Scientist: The target is dynein light chain roadblock, from Eumetazoa: MSEVEETLKRIGSHKGVIGIIVVNQEGIPIRTTLDNSTTVQYAGLIHQLTAKARSTVRDIDPQNDLTFLRIRSKKHEIMVAPEKEYMLIVIQNPGIAERSS

The starting binder is a nanobody: DVQLVESGGGLVQAGGSLRLSCAASGFSGFTIAMYWGRQAPGKGREWVSDILAITGNTYYASSVKGRFTISRDNAKNTLYLQMNNLKPEDTALYYCVKLMIPSTSELVVVWGQGTQVTVSS

This is the structural model for those sequences.
């Protein structure tokens, strides 16, 4: 197991973290802490949603760009950090931040 | 191209405090997480604390929880470890680490050289 994989496994095992996925600009996952079917599902759906969110931000102001997308649902919070060549997706329990400690 | 330089180590009596700093320079890419690790003499590397860049959430090894605090200052591109109530068992070389995607596209782990912390009884 590579040093990168060991680090991702540790971070993905922290309380409240459900998964971490790194996706390239075509929406193909290149690193994941989740099983293959879950990874492909999140990567594809979030890639499409993020592309639309970026387009929306740019249509409102062409000098702007999307830097962060946060989706909170009943069961999950999905945090998306898009970059030029990559996108980080973190799935966590909603309301399970380390706010009390 | 990315360099991490730790500072703030030294000799301290048990019960004392130290604050470690890790200055990052030459950054080009995307940071996923930053963390502190340590290596005591004759022992393997031990994870101490994580901060996940996208969430800002912090996590601690059980041996340091409640005594150590990880934080960062994004404006200064600097990671900190506040260490309180230090024990002789905390004696180690402390190093900061980044998990990141550099401009060359592969996910990598970048290490600092470390700063020595010695806790006397």
């Amino acid at each position: 197991m590579s040093e990168v994989e060991e680090t991702l496994k540790r971070i993905g095992s922290h309380k409240g973290v459900i998964g971490i996925i790194v996706v390239n600009q075509e929406g193909i996952p290149i690193r994941t802490t989740l099983d293959n079917s879950t990874t492909v599902q999140y990567a594809g759906l979030i890639h499409q949603l993020t592309a639309k969110a970026r387009s929306t931000v740019r249509d409102i102001d062409p000098q702007n760009d999307l830097t962060f997308l946060r989706i909170r649902s009943k069961k999950h919070e999905i945090m998306v950090a898009p970059e030029k060549e990559y996108m980080l997706i973190v799935i966590q329990n909603p309301g399970i931040a380390e706010r009390s400690s | 191209d990315v360099q991490l330089v730790e500072s703030g180590g030294g000799l301290v009596q048990a019960g004392g405090s130290l604050r470690l700093s890790c200055a990052a320079s030459g950054f080009s890419g995307f940071t996923i997480a930053m963390y502190w690790g340590r290596q005591a003499p004759g022992k393997g590397r031990e994870w101490v604390s994580d901060i996940l860049a996208i969430t800002g959430n912090t996590y601690y090894a059980s041996s340091v929880k409640g005594r150590f605090t990880i934080s960062r200052d994004n404006a200064k591109n600097t990671l900190y470890l506040q260490m309180n109530n230090l024990k002789p068992e905390d004696t180690a070389l402390y190093y900061c680490v980044k998990l990141m995607i550099p401009s060359t596209s592969e996910l990598v782990v970048v290490w600092g050289q470390g700063t020595q912390v010695t806790v006397s009884s």

How does it sit, numbering each chain sequentially rather than by an antibody scheme?

Colleague: Nothing here is measured; every structure and binding effect is a computed prediction. The binder's Phe30 and Ile32 in CDR1 and Ile54 in CDR2 cover a hydrophobic strand surface around target Leu88. CDR3 lies against target Val4, Leu8 and Tyr86. Binder Arg45 and Asp50 form salt bridges with target Glu3 and Arg10, and binder Tyr35 hydrogen-bonds to Thr7 on the same target helix.

Scientist: Weaker or stronger: the binder with Thr55 to Trp?

Colleague: Weaker, by prediction. In CDR2, threonine touches only target Met79. Tryptophan spreads over the surrounding strands, but binder Ile54 loses target Met79, Val80 and Leu88. The ring seems to displace its neighbour.

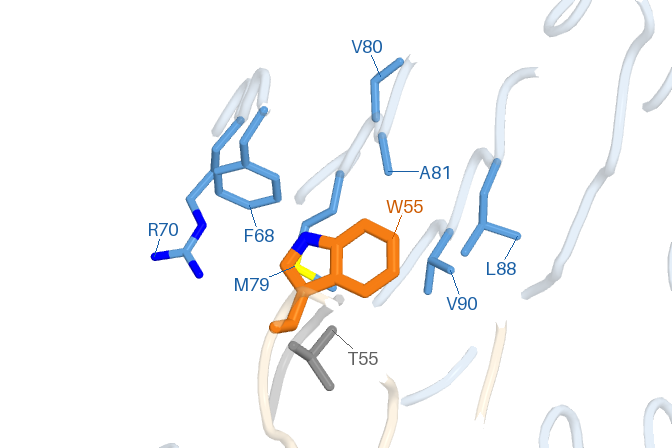
Thr55 to Trp, with the old side chain gray, the new one orange, and target residues including Phe68, Met79 and Leu88 blue. Only one of the repeated predictions is pictured each time, with dashes for its possible hydrogen bonds; the text follows the consensus of the predictions, so the two can differ.

Scientist: True or false: Ile101 to Glu weakens binding.

Colleague: True, it is predicted to weaken. Either CDR3 side chain rests on target Tyr86, while binder Leu107 loses target Leu8. A carboxylate probably pays to shed water in these greasy surroundings.

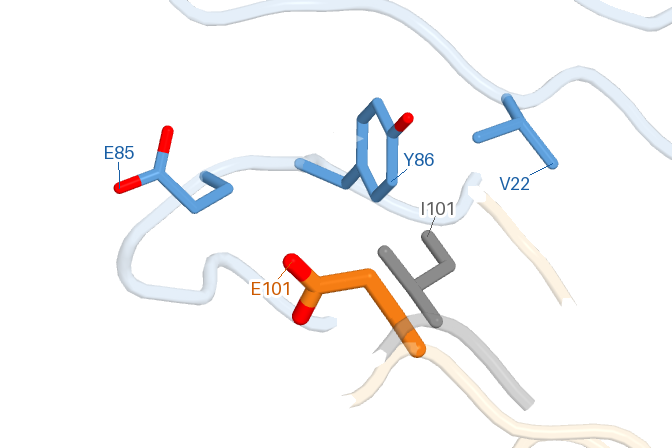
Ile101 to Glu, with target Val22, Glu85 and Tyr86.

Scientist: Is the variant with Ile32 to Phe and Asn57 to Ile a weaker or stronger partner?

Colleague: Weaker, the predictions suggest. Phenylalanine keeps target Leu88 and adds Leu8, Ile11 and Ile20, but position 57 trades a hydrogen bond to target Gln92 for contact with Ile96. Either edit could be responsible.

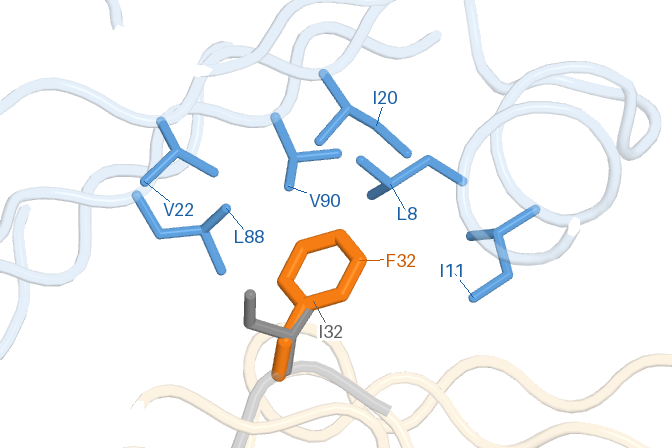
Ile32 to Phe, with target Leu8, Ile11, Ile20 and Leu88.

Scientist: With Ala33 to Trp and Val109 to Lys, does it bind more tightly or loosely than the incumbent, our best so far?

Colleague: More loosely, as modelled. Tryptophan in CDR1 reaches target Ile11 and Ile20, and lysine in CDR3 adds a salt bridge to target Glu3 and a hydrogen bond to Thr7. However, binder Tyr35 loses its own bond to that threonine, so the gains may disrupt the existing fit.

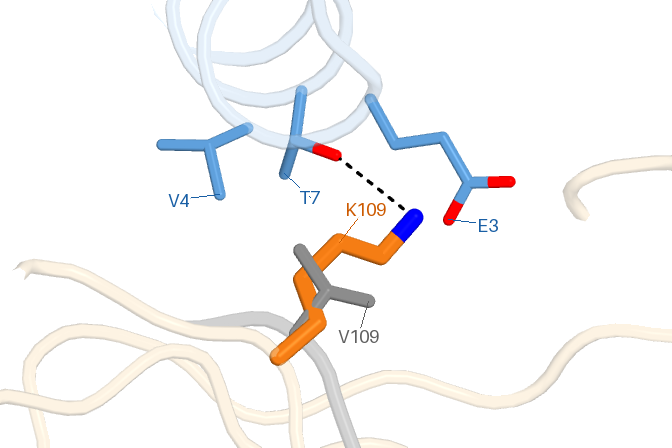
Val109 to Lys, with target Glu3, Val4 and Thr7.

Scientist: Claim: the Phe30 to Tyr variant and the incumbent bind about equally. True or false?

Colleague: True, about equally in prediction. Both rings lie against target Ala81, Glu83 and Leu88, and the hydroxyl finds no evident partner. The start remains the incumbent.

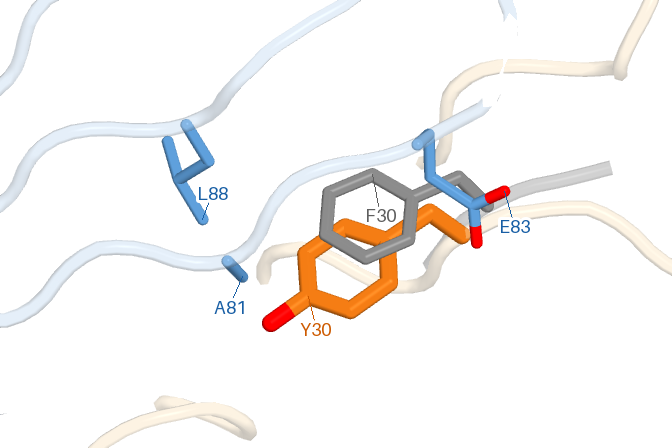
Phe30 to Tyr, with target Ala81, Glu83 and Leu88.

Scientist: Weaker or stronger: Thr58 to His with Leu107 to Tyr?

Colleague: Far weaker, by prediction. Beforehand, binder Thr58 has no stable contact, while Leu107 in CDR3 meets target Val4, Leu8 and Arg31. The variant cannot be placed reliably, so crowding by tyrosine is only a guess.

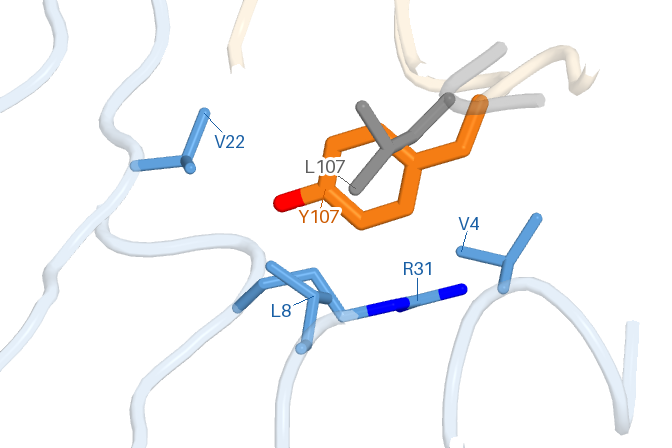
Leu107 to Tyr, with target Val4, Leu8, Val22 and Arg31.

Scientist: True or false: Phe30 to Arg with Val109 to Glu weakens binding.

Colleague: False, predicted binding strengthens, and both edits enter the incumbent. Arginine keeps target Ala81 and adds a salt bridge to Glu83 and a backbone hydrogen bond with Tyr86. Glutamate gains a hydrogen bond to target Thr7, though it sits near the like-charged Glu3. This step cannot divide the credit.

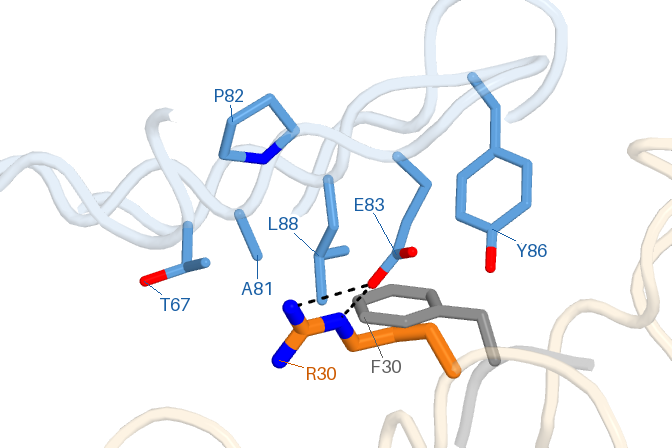
Phe30 to Arg, with target Ala81, Glu83 and Tyr86.

Scientist: Is the Leu107 to Val variant a weaker or stronger partner?

Colleague: Stronger, the predictions suggest, so it becomes the incumbent. Valine keeps target Val4 and Arg31 while giving up Leu8 and Val22 here. Those losses don't explain the gain; perhaps the shorter side chain seats more easily.

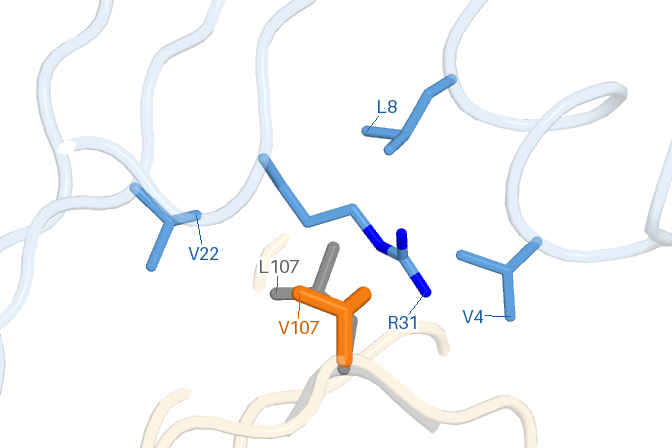
Leu107 to Val, with target Val4, Leu8, Val22 and Arg31.

Scientist: With Asp50 to Ser and Tyr59 to Ser, is binding tighter or looser?

Colleague: Much looser, as modelled. Both CDR2 serines still meet target His14, but the salt bridge to target Arg10 disappears, as do hydrogen bonds from binder Tyr35 and Asn57. The lost charge pair is a plausible cause, though not isolated.

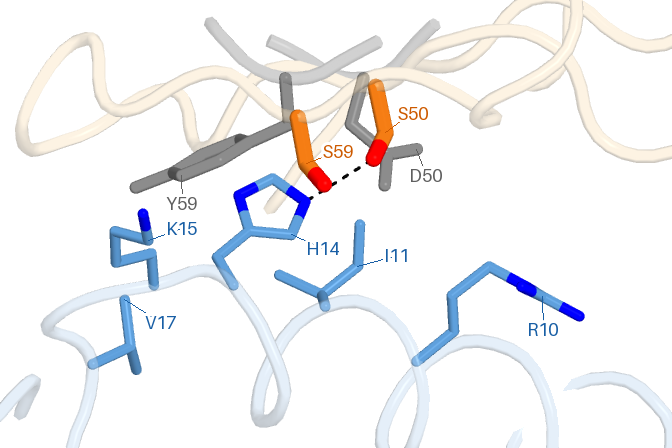
Asp50 to Ser and Tyr59 to Ser, with target Arg10 and His14.

Scientist: Claim: the Ile54 to Lys variant and the incumbent bind about equally. True or false?

Colleague: False; predicted binding is far worse. Isoleucine sits on target Phe68, Met79 and Val90. Lysine leaves them for Ala81 and a salt bridge with Glu83, while binder Arg30 loses packing and its backbone bond. The new charge pair apparently cannot replace that hydrophobic fit.

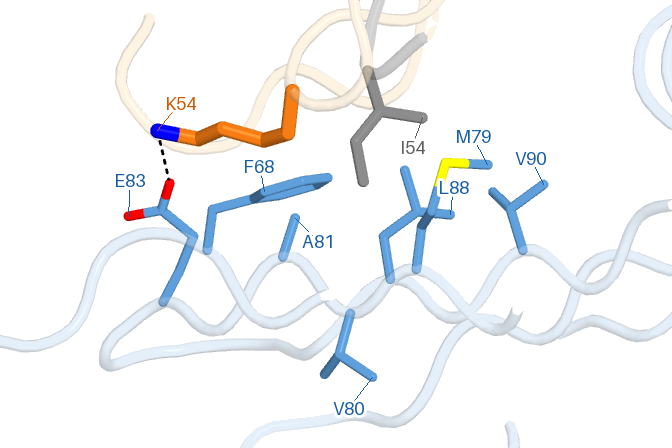
Ile54 to Lys, with target Phe68, Met79, Glu83 and Val90.

Scientist: Weaker or stronger: Arg30 to Glu?

Colleague: Weaker, by prediction. The salt bridge with target Glu83 gives way to neighbouring negative charges, which presumably repel, and the backbone bond with target Tyr86 goes too.

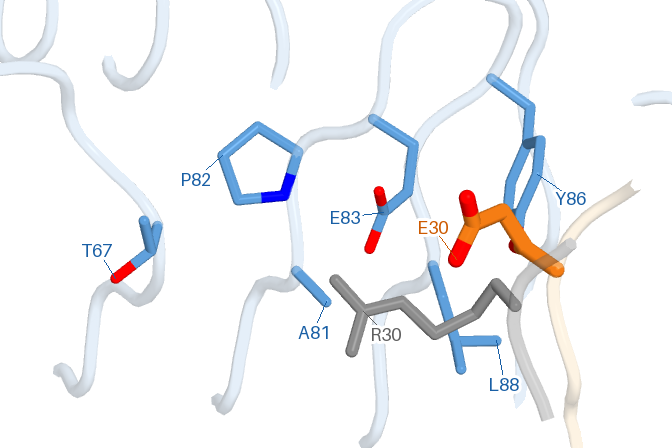
Arg30 to Glu, with target Glu83, Tyr86 and Leu88.

Scientist: True or false: Pro102 to Leu with Ser105 to Ala weakens binding.

Colleague: False, it is predicted to strengthen, and both CDR3 edits are kept. Position 102 only grazes target Tyr86 either way. Position 105 swaps a hydrogen bond to the target's Glu85 backbone for packing against Tyr86. Binder Ile32 and Ile101 gain target Ile20 and Leu88 respectively, so the loops may settle differently.

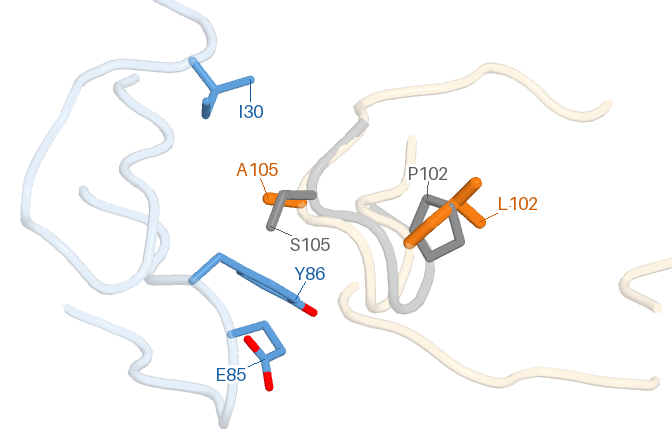
Pro102 to Leu and Ser105 to Ala, with target Ile30, Glu85 and Tyr86.

Scientist: Is the Ala33 to Met variant a weaker or stronger partner?

Colleague: Far weaker, the predictions suggest. Alanine just brushes target Ile11; methionine presses on it and Thr7, and binder Tyr35 loses its hydrogen bond. That bond also vanishes in the variant carrying tryptophan here, suggesting there is little room.

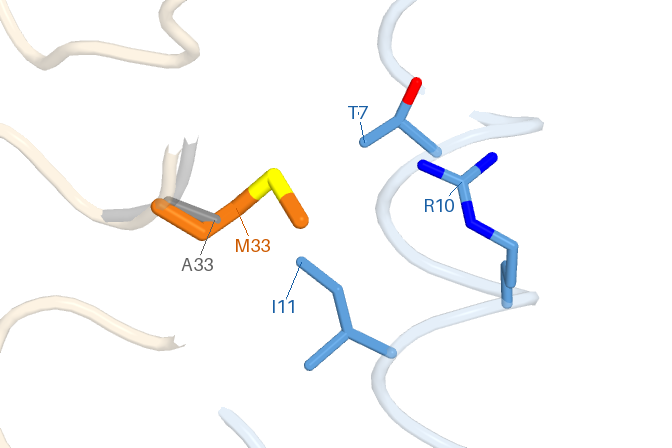
Ala33 to Met, with target Thr7, Arg10 and Ile11.

Scientist: Does Tyr59 to Gln make binding tighter or looser than the incumbent's?

Colleague: Looser, as modelled. Glutamine keeps target His14 and adds a hydrogen bond to the Arg10 backbone, but binder Trp47 loses that histidine and binder Tyr35 its hydrogen bond. The ring may help organise its neighbours.

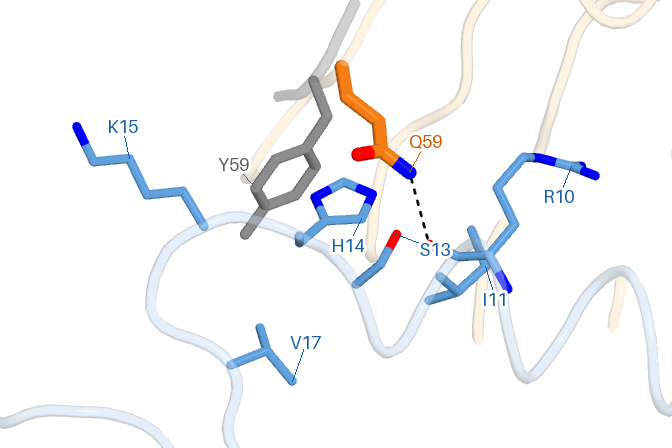
Tyr59 to Gln, with target Arg10 and His14.

Scientist: Claim: reverting Arg30 to Phe leaves binding about equal. True or false?

Colleague: False; predicted binding is far worse. Phenylalanine covers similar ground, but without the salt bridge to target Glu83 or the backbone bond with Tyr86. This step isolates the arginine, and suggests its polar contacts matter.

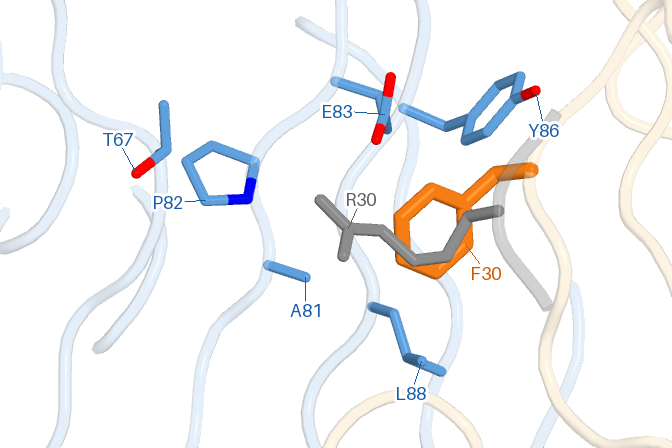
Arg30 to Phe, with target Ala81, Glu83, Tyr86 and Leu88.

Scientist: Weaker or stronger: Ala105 to Ser?

Colleague: Neither, by prediction, so alanine stays. Both rest against target Tyr86. The earlier paired gain therefore probably owes more to binder Leu102, although its direct contacts don't show why.

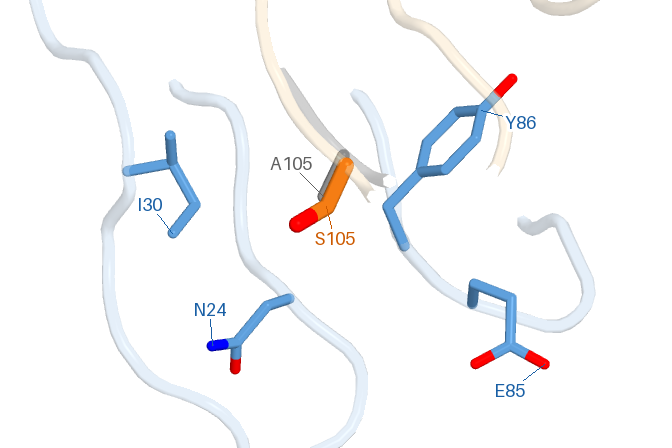
Ala105 to Ser, with target Glu85 and Tyr86.

Scientist: True or false: Arg30 to Ile with Leu99 to Ile weakens binding.

Colleague: True, it is predicted to weaken. Binder Ile30 keeps the backbone bond with target Tyr86 but cannot form the salt bridge. In CDR3, position 99 shifts from target Val4 and Leu8 to Thr7, which loses its bond with binder Tyr35. Both edits could contribute.

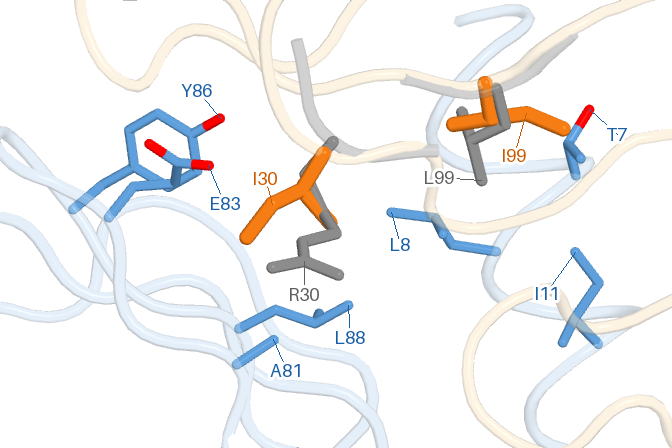
Arg30 to Ile and Leu99 to Ile, with target Thr7, Leu8, Glu83 and Tyr86.

Scientist: Is the Val107 to Ala variant a weaker or stronger partner?

Colleague: Weaker, the predictions suggest. In the incumbent, valine touches target Val4, Val22 and Arg31; alanine reaches only Arg31. Since valine also beats leucine, an intermediate size seems to fit best.

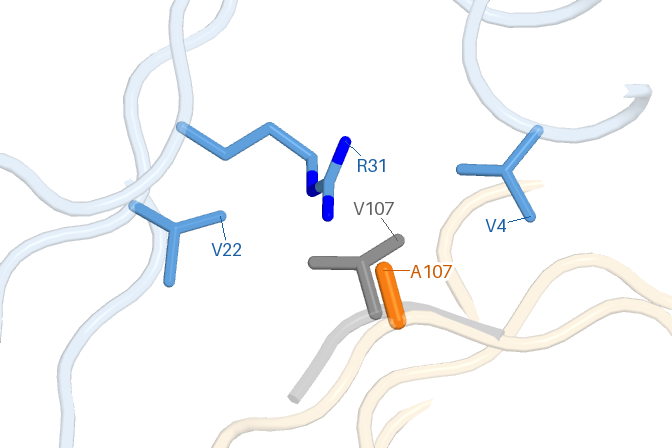
Val107 to Ala, with target Val4, Val22 and Arg31.

Scientist: Which design comes out best?

Colleague: The one carrying Phe30 to Arg, Pro102 to Leu, Ser105 to Ala, Leu107 to Val and Val109 to Glu. It is predicted to bind far better than the start, with a confidently modelled interface: DVQLVESGGGLVQAGGSLRLSCAASGFSGRTIAMYWGRQAPGKGREWVSDILAITGNTYYASSVKGRFTISRDNAKNTLYLQMNNLKPEDTALYYCVKLMILSTAEVVEVWGQGTQVTVSS

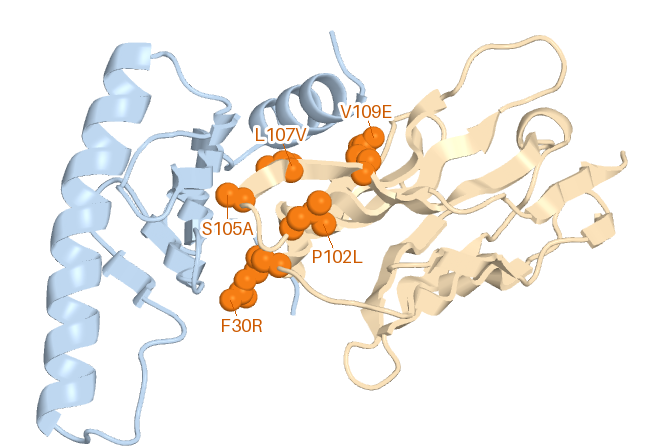
The final complex, with the target pale blue, the binder pale orange and side chains that differ from the start as orange spheres.

Scientist: What does this target want from a binder?

Colleague: The predictions favor hydrophobic packing flanked by matched charges. Binder Ile54 covers target Phe68, Met79 and Val90, while binder Ile32, Leu99, Ile101 and a compact Val107 supply further aliphatic contact. Arginine at binder position 30 pairs with target Glu83, and binder Asp50 and an aromatic Tyr59 engage target Arg10 and His14. Elsewhere on the binder, leucine seems preferable to proline at 102, and 105 accepts alanine or serine. Glu109 is carried along, but its own contribution is unresolved.

They disfavor bulk at binder positions 33 and 55, lysine at 54, and glutamate at 30 or 101. They also favor preserving the hydrogen bond from binder Tyr35 to target Thr7: several variants gain new contacts while losing that one, and are predicted to bind worse.